Nanobody replacements against a stress-response A/B barrel protein

The target is a stress-response A/B barrel domain-containing protein from unclassified Verrucomicrobiae.

Target sequence: MPVEWRTDGGFDWRLPKPGACPRVRAMVRHSVYFWLDPSLTDEQKAAFEGGLQALFRIDVVRSGSYGKAAATAVRPVTRNSFDYALVLEFDSVERHDAYQTHPEHDVFVNSFAAWFKEVLVFDTQF

Starting nanobody (both chains numbered sequentially): QVQLQESGGGLVQAGGSLRLSCAASGNTARFFEAGWYRQAPGKEREFVAAISRSGRTEYADSVKGRFTISRDNAKNTVYLQMNSLKPEDTAVYYCASAFSNYWGQGTQVTVSS

Co-folded model of the target and the binder:
């Protein structure tokens, strides 16, 4: 009877080795937190969510997701009063910058900016 | 598109004050967050102050306590009150709106000793 062994068939070794060229593959994570007009209807919120999803389809965006503030415990360092968070990942600063000037990004902003009370942006390089 | 026009710059002695204005026109919905940046000769453009539609403010450490950003939402105008000016505050000051490359043309502030 064959001995049961764990296989590495699902493991992906294509990533560069550590230390070889770390900055060549730097990813940018663009994290945006929205505080919206509290009078928005459910229909308007659904339209905003559709707008966020449309941003994921912009060609320079590697991946995207959105969510609402989680019901984690309140702590002095916790900022969970936002309505939506958007997280986009880009393969480079150049691709992030192209996103910021992309026509579909302009459509999003023109469609929804009147509803923004606050917006905070954090850009992280990996 | 939003159009931004800065005004209020000039020449002032150290310790003096100036008030800059930034008037927005066109698609002013994009003016929900606005701010001031500055660029001194030979240096990168740097953040000075920002204000949200609801009045939340943020300042660069170098200007805290001396500069005050404010806005008049009815006039779509943002102001920068600059007090206790120093020669190192000399720069072209630019108004900017959130999420974009929408910048004004800049207004020169020169602080002489």
């Amino acid at each position: 009877m064959p001995v049961e062994w764990r296989t590495d068939g699902g493991f992906d070794w294509r990533l560069p080795k550590p230390g070889a060229c770390p900055r060549v593959r730097a990813m940018v994570r663009h994290s945006v937190y929205f505080w919206l007009d509290p009078s928005l209807t459910d229909e308007q919120k659904a339209a905003f969510e559709g707008g966020l999803q449309a941003l994921f389809r912009i060609d320079v965006v590697r991946s995207g997701s959105y969510g609402k503030a989680a019901a984690t415990a309140v702590r002095p360092v916790t900022r969970n009063s936002f309505d939506y968070a958007l997280v986009l990942e880009f393969d480079s600063v150049e691709r992030h910058d192209a996103y910021q000037t992309h026509p579909e990004h302009d459509v999003f902003v023109n469609s929804f900016a009147a509803w923004f009370k606050e917006v905070l942006v954090f850009d992280t390089q990996f | 598109q939003v159009q931004l026009q800065e005004s209020g710059g000039g020449l002032v002695q150290a310790g003096g004050s100036l008030r800059l204005s930034c008037a927005a026109s066109g698609n002013t919905a994009r003016f929900f967050e606005a701010g001031w940046y500055r660029q001194a000769p030979g240096k990168e453009r740097e953040f000075v102050a920002a204000i949200s539609r609801s009045g939340r403010t943020e300042y660069a450490d170098s200007v805290k306590g001396r500069f005050t950003i404010s806005r008049d939402n009815a006039k779509n105008t943002v102001y920068l009150q600059m007090n206790s000016l120093k020669p190192e505050d000399t720069a072209v000051y630019y108004c900017a709106s959130a999420f974009s490359n929408y910048w004004g043309q800049g207004t020169q502030v020169t602080v002489s000793s």

All structures and outcomes here are computed predictions, not measurements.

Step 1 is R53G/S54N/F99T. The binder's R53 hydrogen-bonds to the target backbone at A113, A114 and F116, S54 hydrogen-bonds to target E118, and F99 rests against target V109, F116 and V119. Versus the starting design, this is predicted to bind worse. No reliable pose emerges, perhaps because two large contacting side chains go at once.

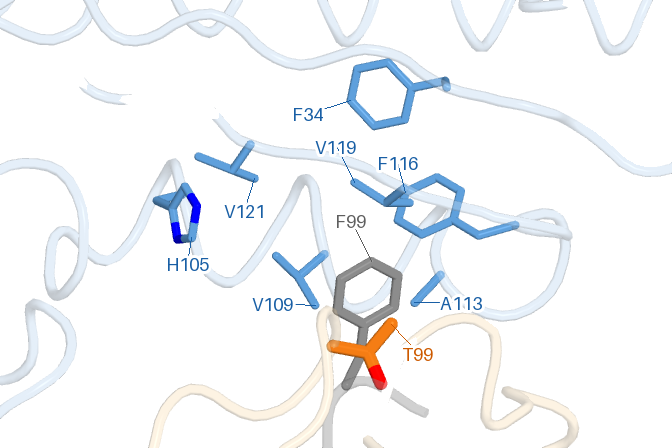
F99T near target V109, F116 and V119, with the old side chain gray, the new one orange and the target blue. The close-ups each come from a single predicted structure, whose polar contacts are dashed; the description keeps to bonds found in a majority of the models.

Step 2 is S52A/S54N/S100Y. Binder serines 52 and 54 hydrogen-bond to target E118, while S100 has no steady partner. Introduce these and you get a predicted decline in binding. The pose is uncertain, so no single replacement can be blamed.

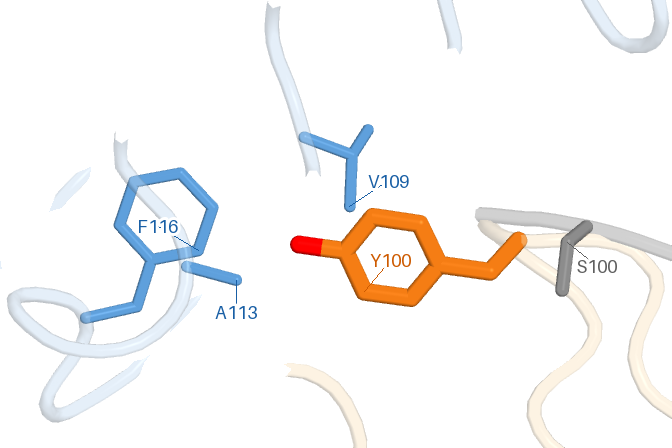
S100Y overlaid on the earlier pose, near target V109, A113 and F116.

Step 3, S54N/S100Y, changes the same CDR2 and CDR3 serines but keeps S52 and its bond to target E118. The modelled grip is looser than before, again without a dependable pose. Evidently the loss doesn't require S52A.

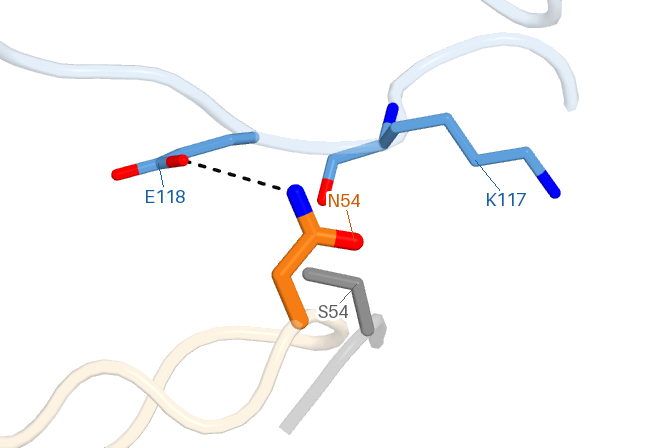
S54N beside target K117 and E118.

Step 4 pairs S54N with E33A, removing a CDR1 glutamate that only grazes target V119. This binder is expected to hold the target more loosely. Its placement is unresolved, and S54N is becoming the common suspect.

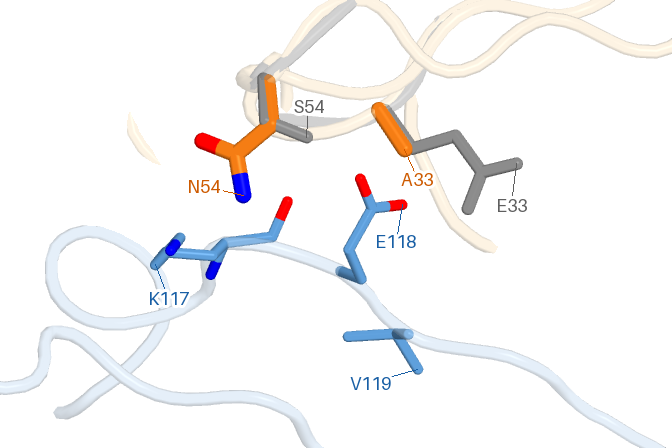
E33A/S54N overlaid on the earlier pose, near target K117, E118 and V119.

Step 5 is N27Q/F32M/F99N. The binder's N27 hydrogen-bonds to target N110, and F32 and F99 together cover target V109, A113, F116 and V119. Swapping these in leaves a weaker predicted binder with no clear pose. Stripping both rings from a hydrophobic patch is a plausible cause.

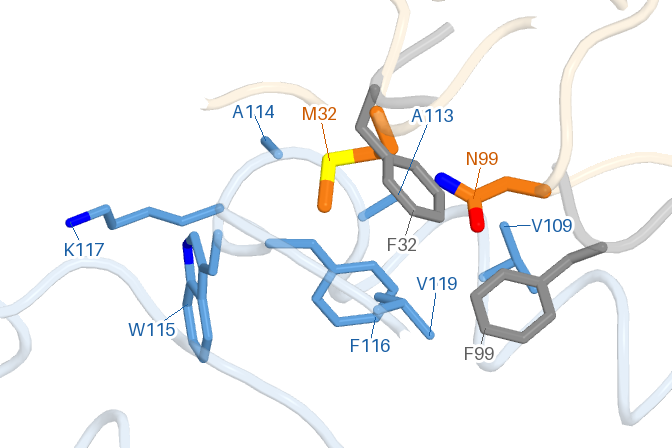
F32M/F99N overlaid on the earlier pose, near target V109, A113, F116 and V119.

Step 6 is R30E/S52G/R53K. The binder's R30 salt-bridges target D106 and contacts V109 and N110, while S52 bonds to target E118 and R53 to the target backbone. With these in place, modelled engagement is worse. The pose is unreliable, though a glutamate facing D106 could be repelled.

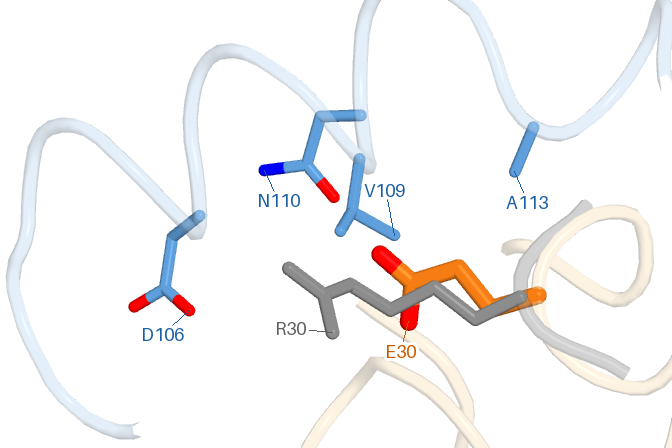
R30E near target D106, V109 and N110.

Step 7 is E33A/S52A, replacing the glutamate that brushes target V119 and a serine bonded to target E118. Versus the starting design, it is predicted to bind better, and it becomes the incumbent. A33 has no steady contact, and A52 sits against E118. Removing a negative charge near E118 may help, though the replacements aren't separated. Both appeared earlier alongside S54N, which deepens that suspicion.

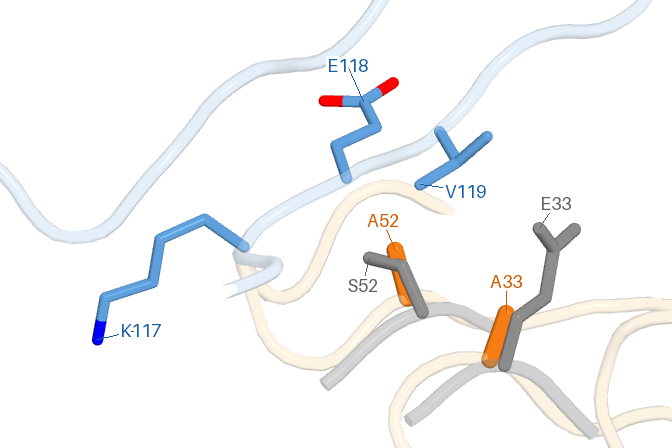
E33A/S52A near target K117, E118 and V119.

Step 8 is R30S/S54N/S100Y. In the incumbent, R30 contacts target D106 and V109, S54 makes a backbone-to-backbone hydrogen bond with target K117, and S100 is unengaged. The result is a steep decline in predicted binding. No trustworthy pose forms, as with every S54N variant so far.

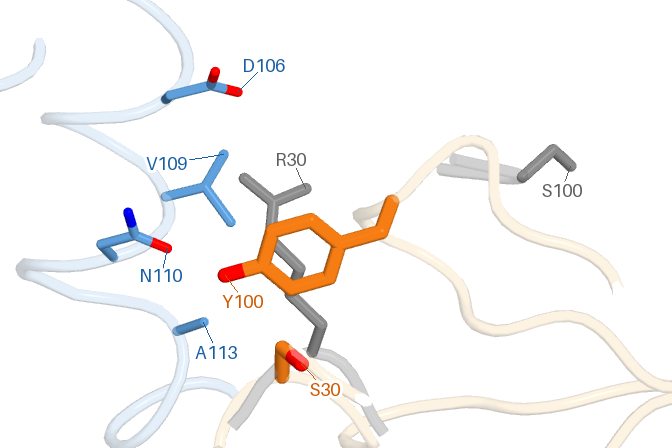
R30S/S100Y overlaid on the earlier pose, near target D106, V109 and N110.

Step 9 is R30S/F99A/S100Y, again replacing the arginine paired with target D106 and the unengaged S100, now with F99, which touches target V109. The modelled grip is far tighter than before, making this the incumbent. The pose shifts: S30 and A99 have no steady contacts, and binder A29 loses its hold on target A113 and A114. Binder Y100 now lies against target H96, D97 and Q100 and hydrogen-bonds to D97. Likely the tyrosine supplies a new anchor on this helix, and the smaller residues let the binder reach it.

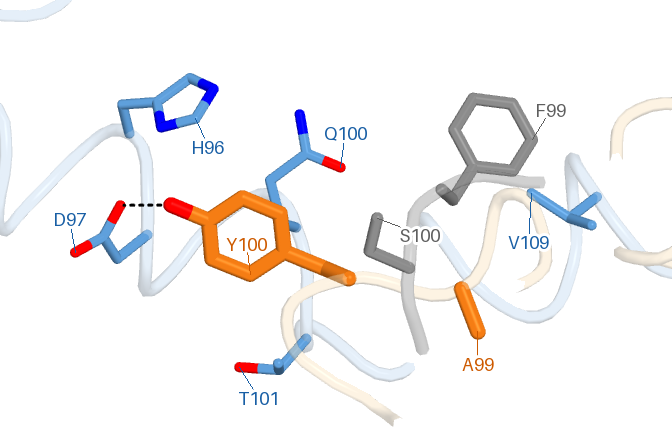
F99A/S100Y near target H96, D97, Q100 and V109.

Step 10 is S54D/S97G. The binder's S54 nestles against target K117, backbone bonded to backbone, and its S97 has no steady contact. This variant is expected to bind much more loosely, and its pose is unresolved. Aspartate may be unwelcome near target E118, or glycine may loosen CDR3.

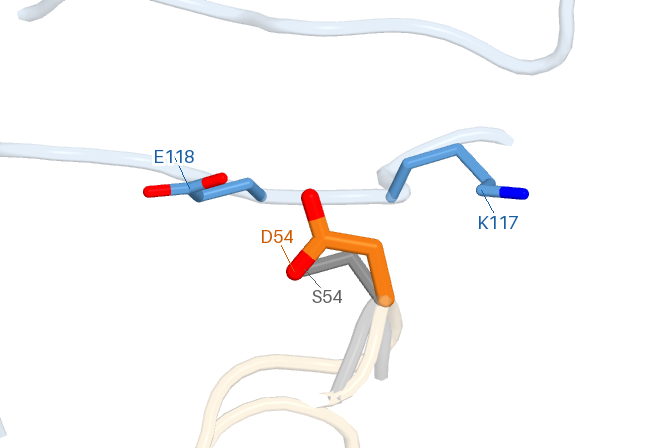
S54D overlaid on the earlier pose, beside target K117 and E118.

Step 11 is A52M/R56K. Both binder residues touch target E118, with R56 forming a salt bridge there while lying near the like-charged target R79. Swapping these in leaves an about equally good predicted binder, so the incumbent stays. M52 and K56 keep those interactions, although binder R53 stops leaning on target K117. Lysine preserves the charge, which probably explains its tolerance.

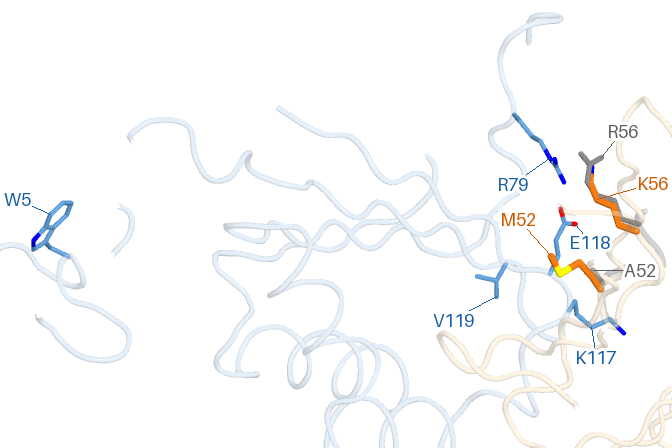
A52M/R56K near target R79, K117 and E118.

Step 12 is N27H/R53N. The binder's N27 bonds to target N110, and R53 bonds to the target backbone and touches K117. With these in place, computed engagement is far worse, with no credible pose. Asparagine is probably too short to replace arginine here, though histidine may also cost something.

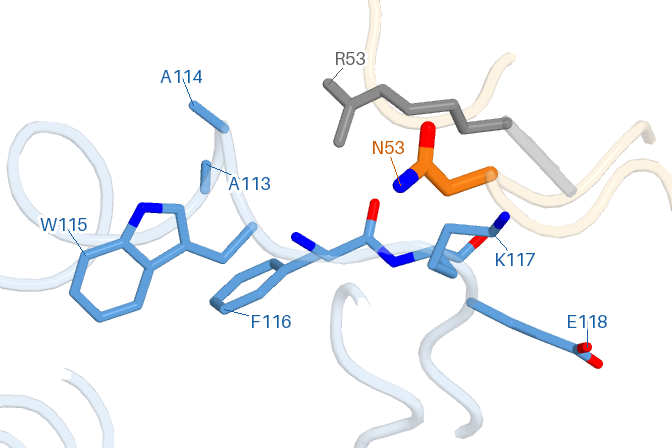
R53N overlaid on the earlier pose, near target A113, A114 and F116.

Step 13, S30A/A98L/A99F, changes three binder residues without steady target contacts. Versus the incumbent, it is predicted to bind far worse. The pose is uncertain and lost contacts offer no explanation, but added CDR3 bulk may obstruct the shifted arrangement.

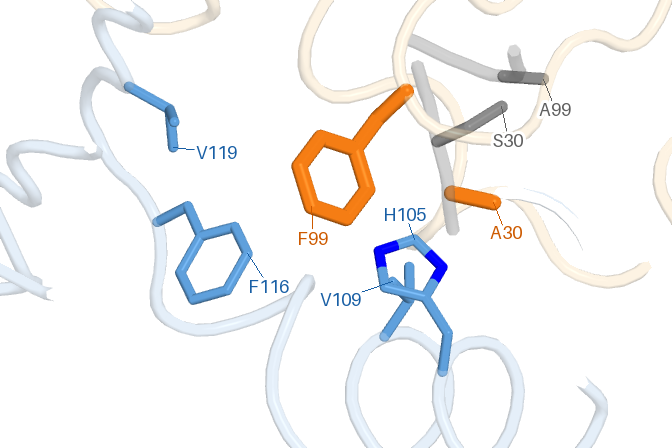
S30A/A99F near target V109, F116 and V119.

Step 14 is S54A/A98L, replacing the serine against target K117 and a noncontacting CDR3 alanine. Introduce these and predicted binding drops sharply, with no settled pose. Alanine could still make the backbone bond, so either the serine hydroxyl matters or leucine fits badly.

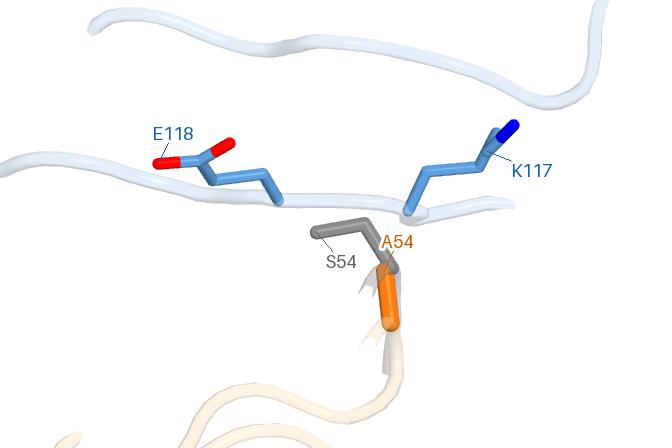
S54A beside target K117 and E118.

Step 15 is F32W/S54Y/A98P. The binder's F32 contacts target A113, F116 and V119, S54 meets target K117, and A98 has no steady partner. The modelled grip is far looser and the placement unclear. Larger rings could crowd the interface, and proline could distort CDR3.

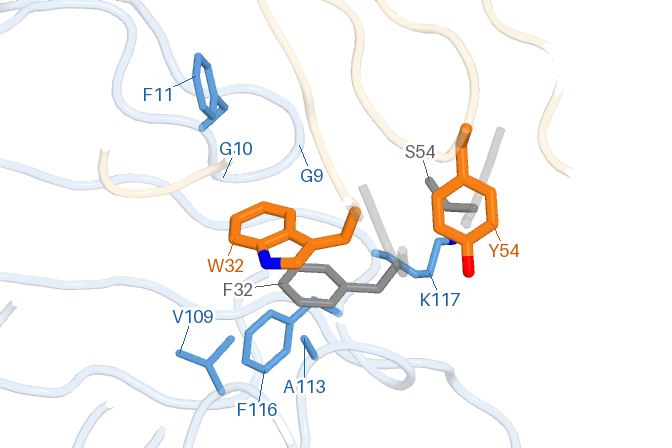
F32W/S54Y near target A113, F116 and K117.

Step 16 is A29S/Y100F. The binder's A29 skims target V109, N110 and A113, while Y100 sits on the target helix, bonded to D97. This binder is expected to hold on much more loosely. S29 still only skims the surface, and F100 has no steady contact. The missing hydroxyl likely matters, since phenylalanine can't make that hydrogen bond.

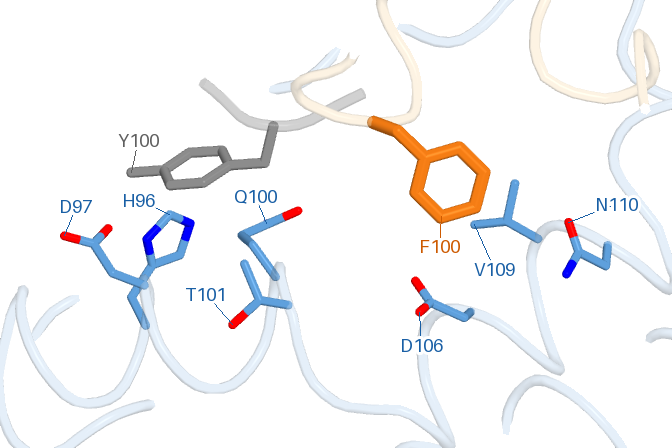
Y100F near target H96, D97 and Q100.

Step 17, R53Y/S97V/Y100N, replaces the binder's backbone-binding arginine, its noncontacting S97 and the tyrosine bonded to target D97. Swapping these in leaves a far weaker predicted binder without a convincing pose, plausibly because two anchors disappear together.

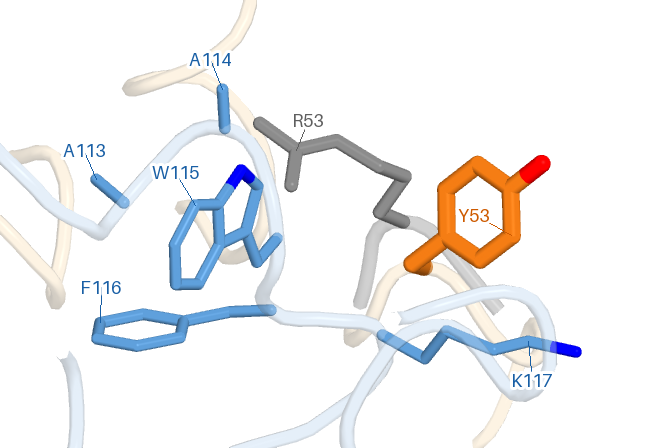
R53Y near target A113, A114, F116 and K117.

Step 18 is R53K/Y100F, conservative replacements of the same two anchors. With these in place, modelled engagement is far worse. K53 merely brushes target A114 and F116, and F100 brushes target Q100 and T101. Charge and ring survive but the hydrogen bonds don't, suggesting that the guanidinium, the hydroxyl or both are needed.

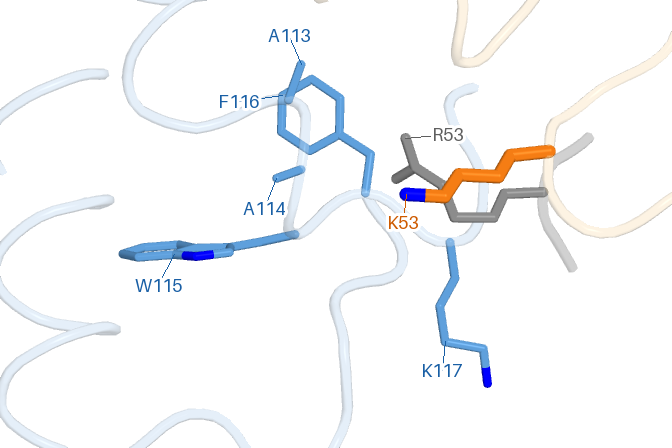
R53K near target A113, A114 and F116.

Step 19 is F32Q/A50S. The binder's F32 covers target A113, F116 and V119, while A50 has no steady contact. Versus the incumbent, it is predicted to bind far worse. The pose is unresolved, but polar glutamine seems a poor match for that hydrophobic patch.

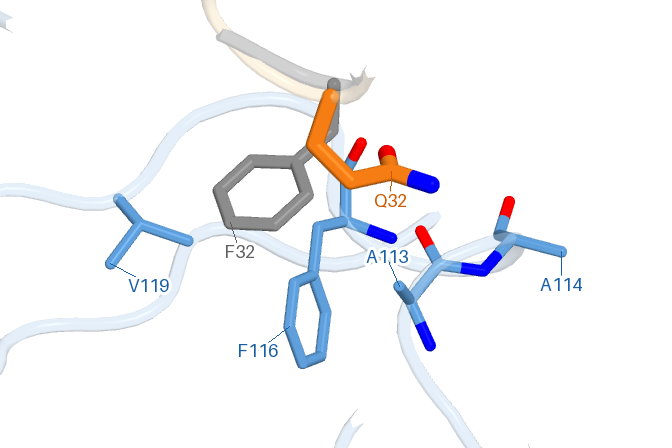
F32Q overlaid on the earlier pose, near target A113, F116 and V119.

The overall best is the step 9 design, carrying R30S/E33A/S52A/F99A/S100Y. Its predicted binding is far better than the start's, with moderate confidence in the interface.

Final sequence: QVQLQESGGGLVQAGGSLRLSCAASGNTASFFAAGWYRQAPGKEREFVAAIARSGRTEYADSVKGRFTISRDNAKNTVYLQMNSLKPEDTAVYYCASAAYNYWGQGTQVTVSS

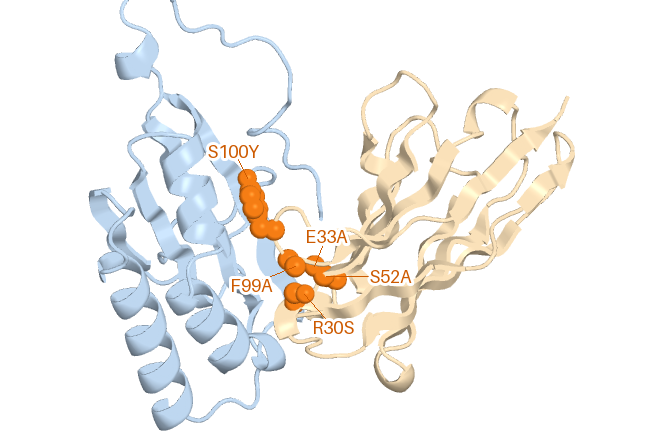
The final complex, with the target pale blue, the binder pale orange and side chains changed from the start as orange spheres.

The predictions favor three main anchors on the binder: phenylalanine at 32 on the target's A113/F116/V119 patch, arginine at 53 bonding to the target backbone, and tyrosine at 100 reaching target D97. In support, binder N27 bonds to target N110, S54 pairs with target K117, and a positive residue at 56 meets target E118. Lysine at 56 with methionine at 52 is tolerated, and the starting salt bridge to target D106 is dispensable in the shifted pose.

They disfavor replacing binder S54, enlarging 98 and 99 in that pose, making 32 polar, or giving up the hydrogen-bonding groups at 53 and 100. Every step combined replacements, so these individual preferences remain inferences.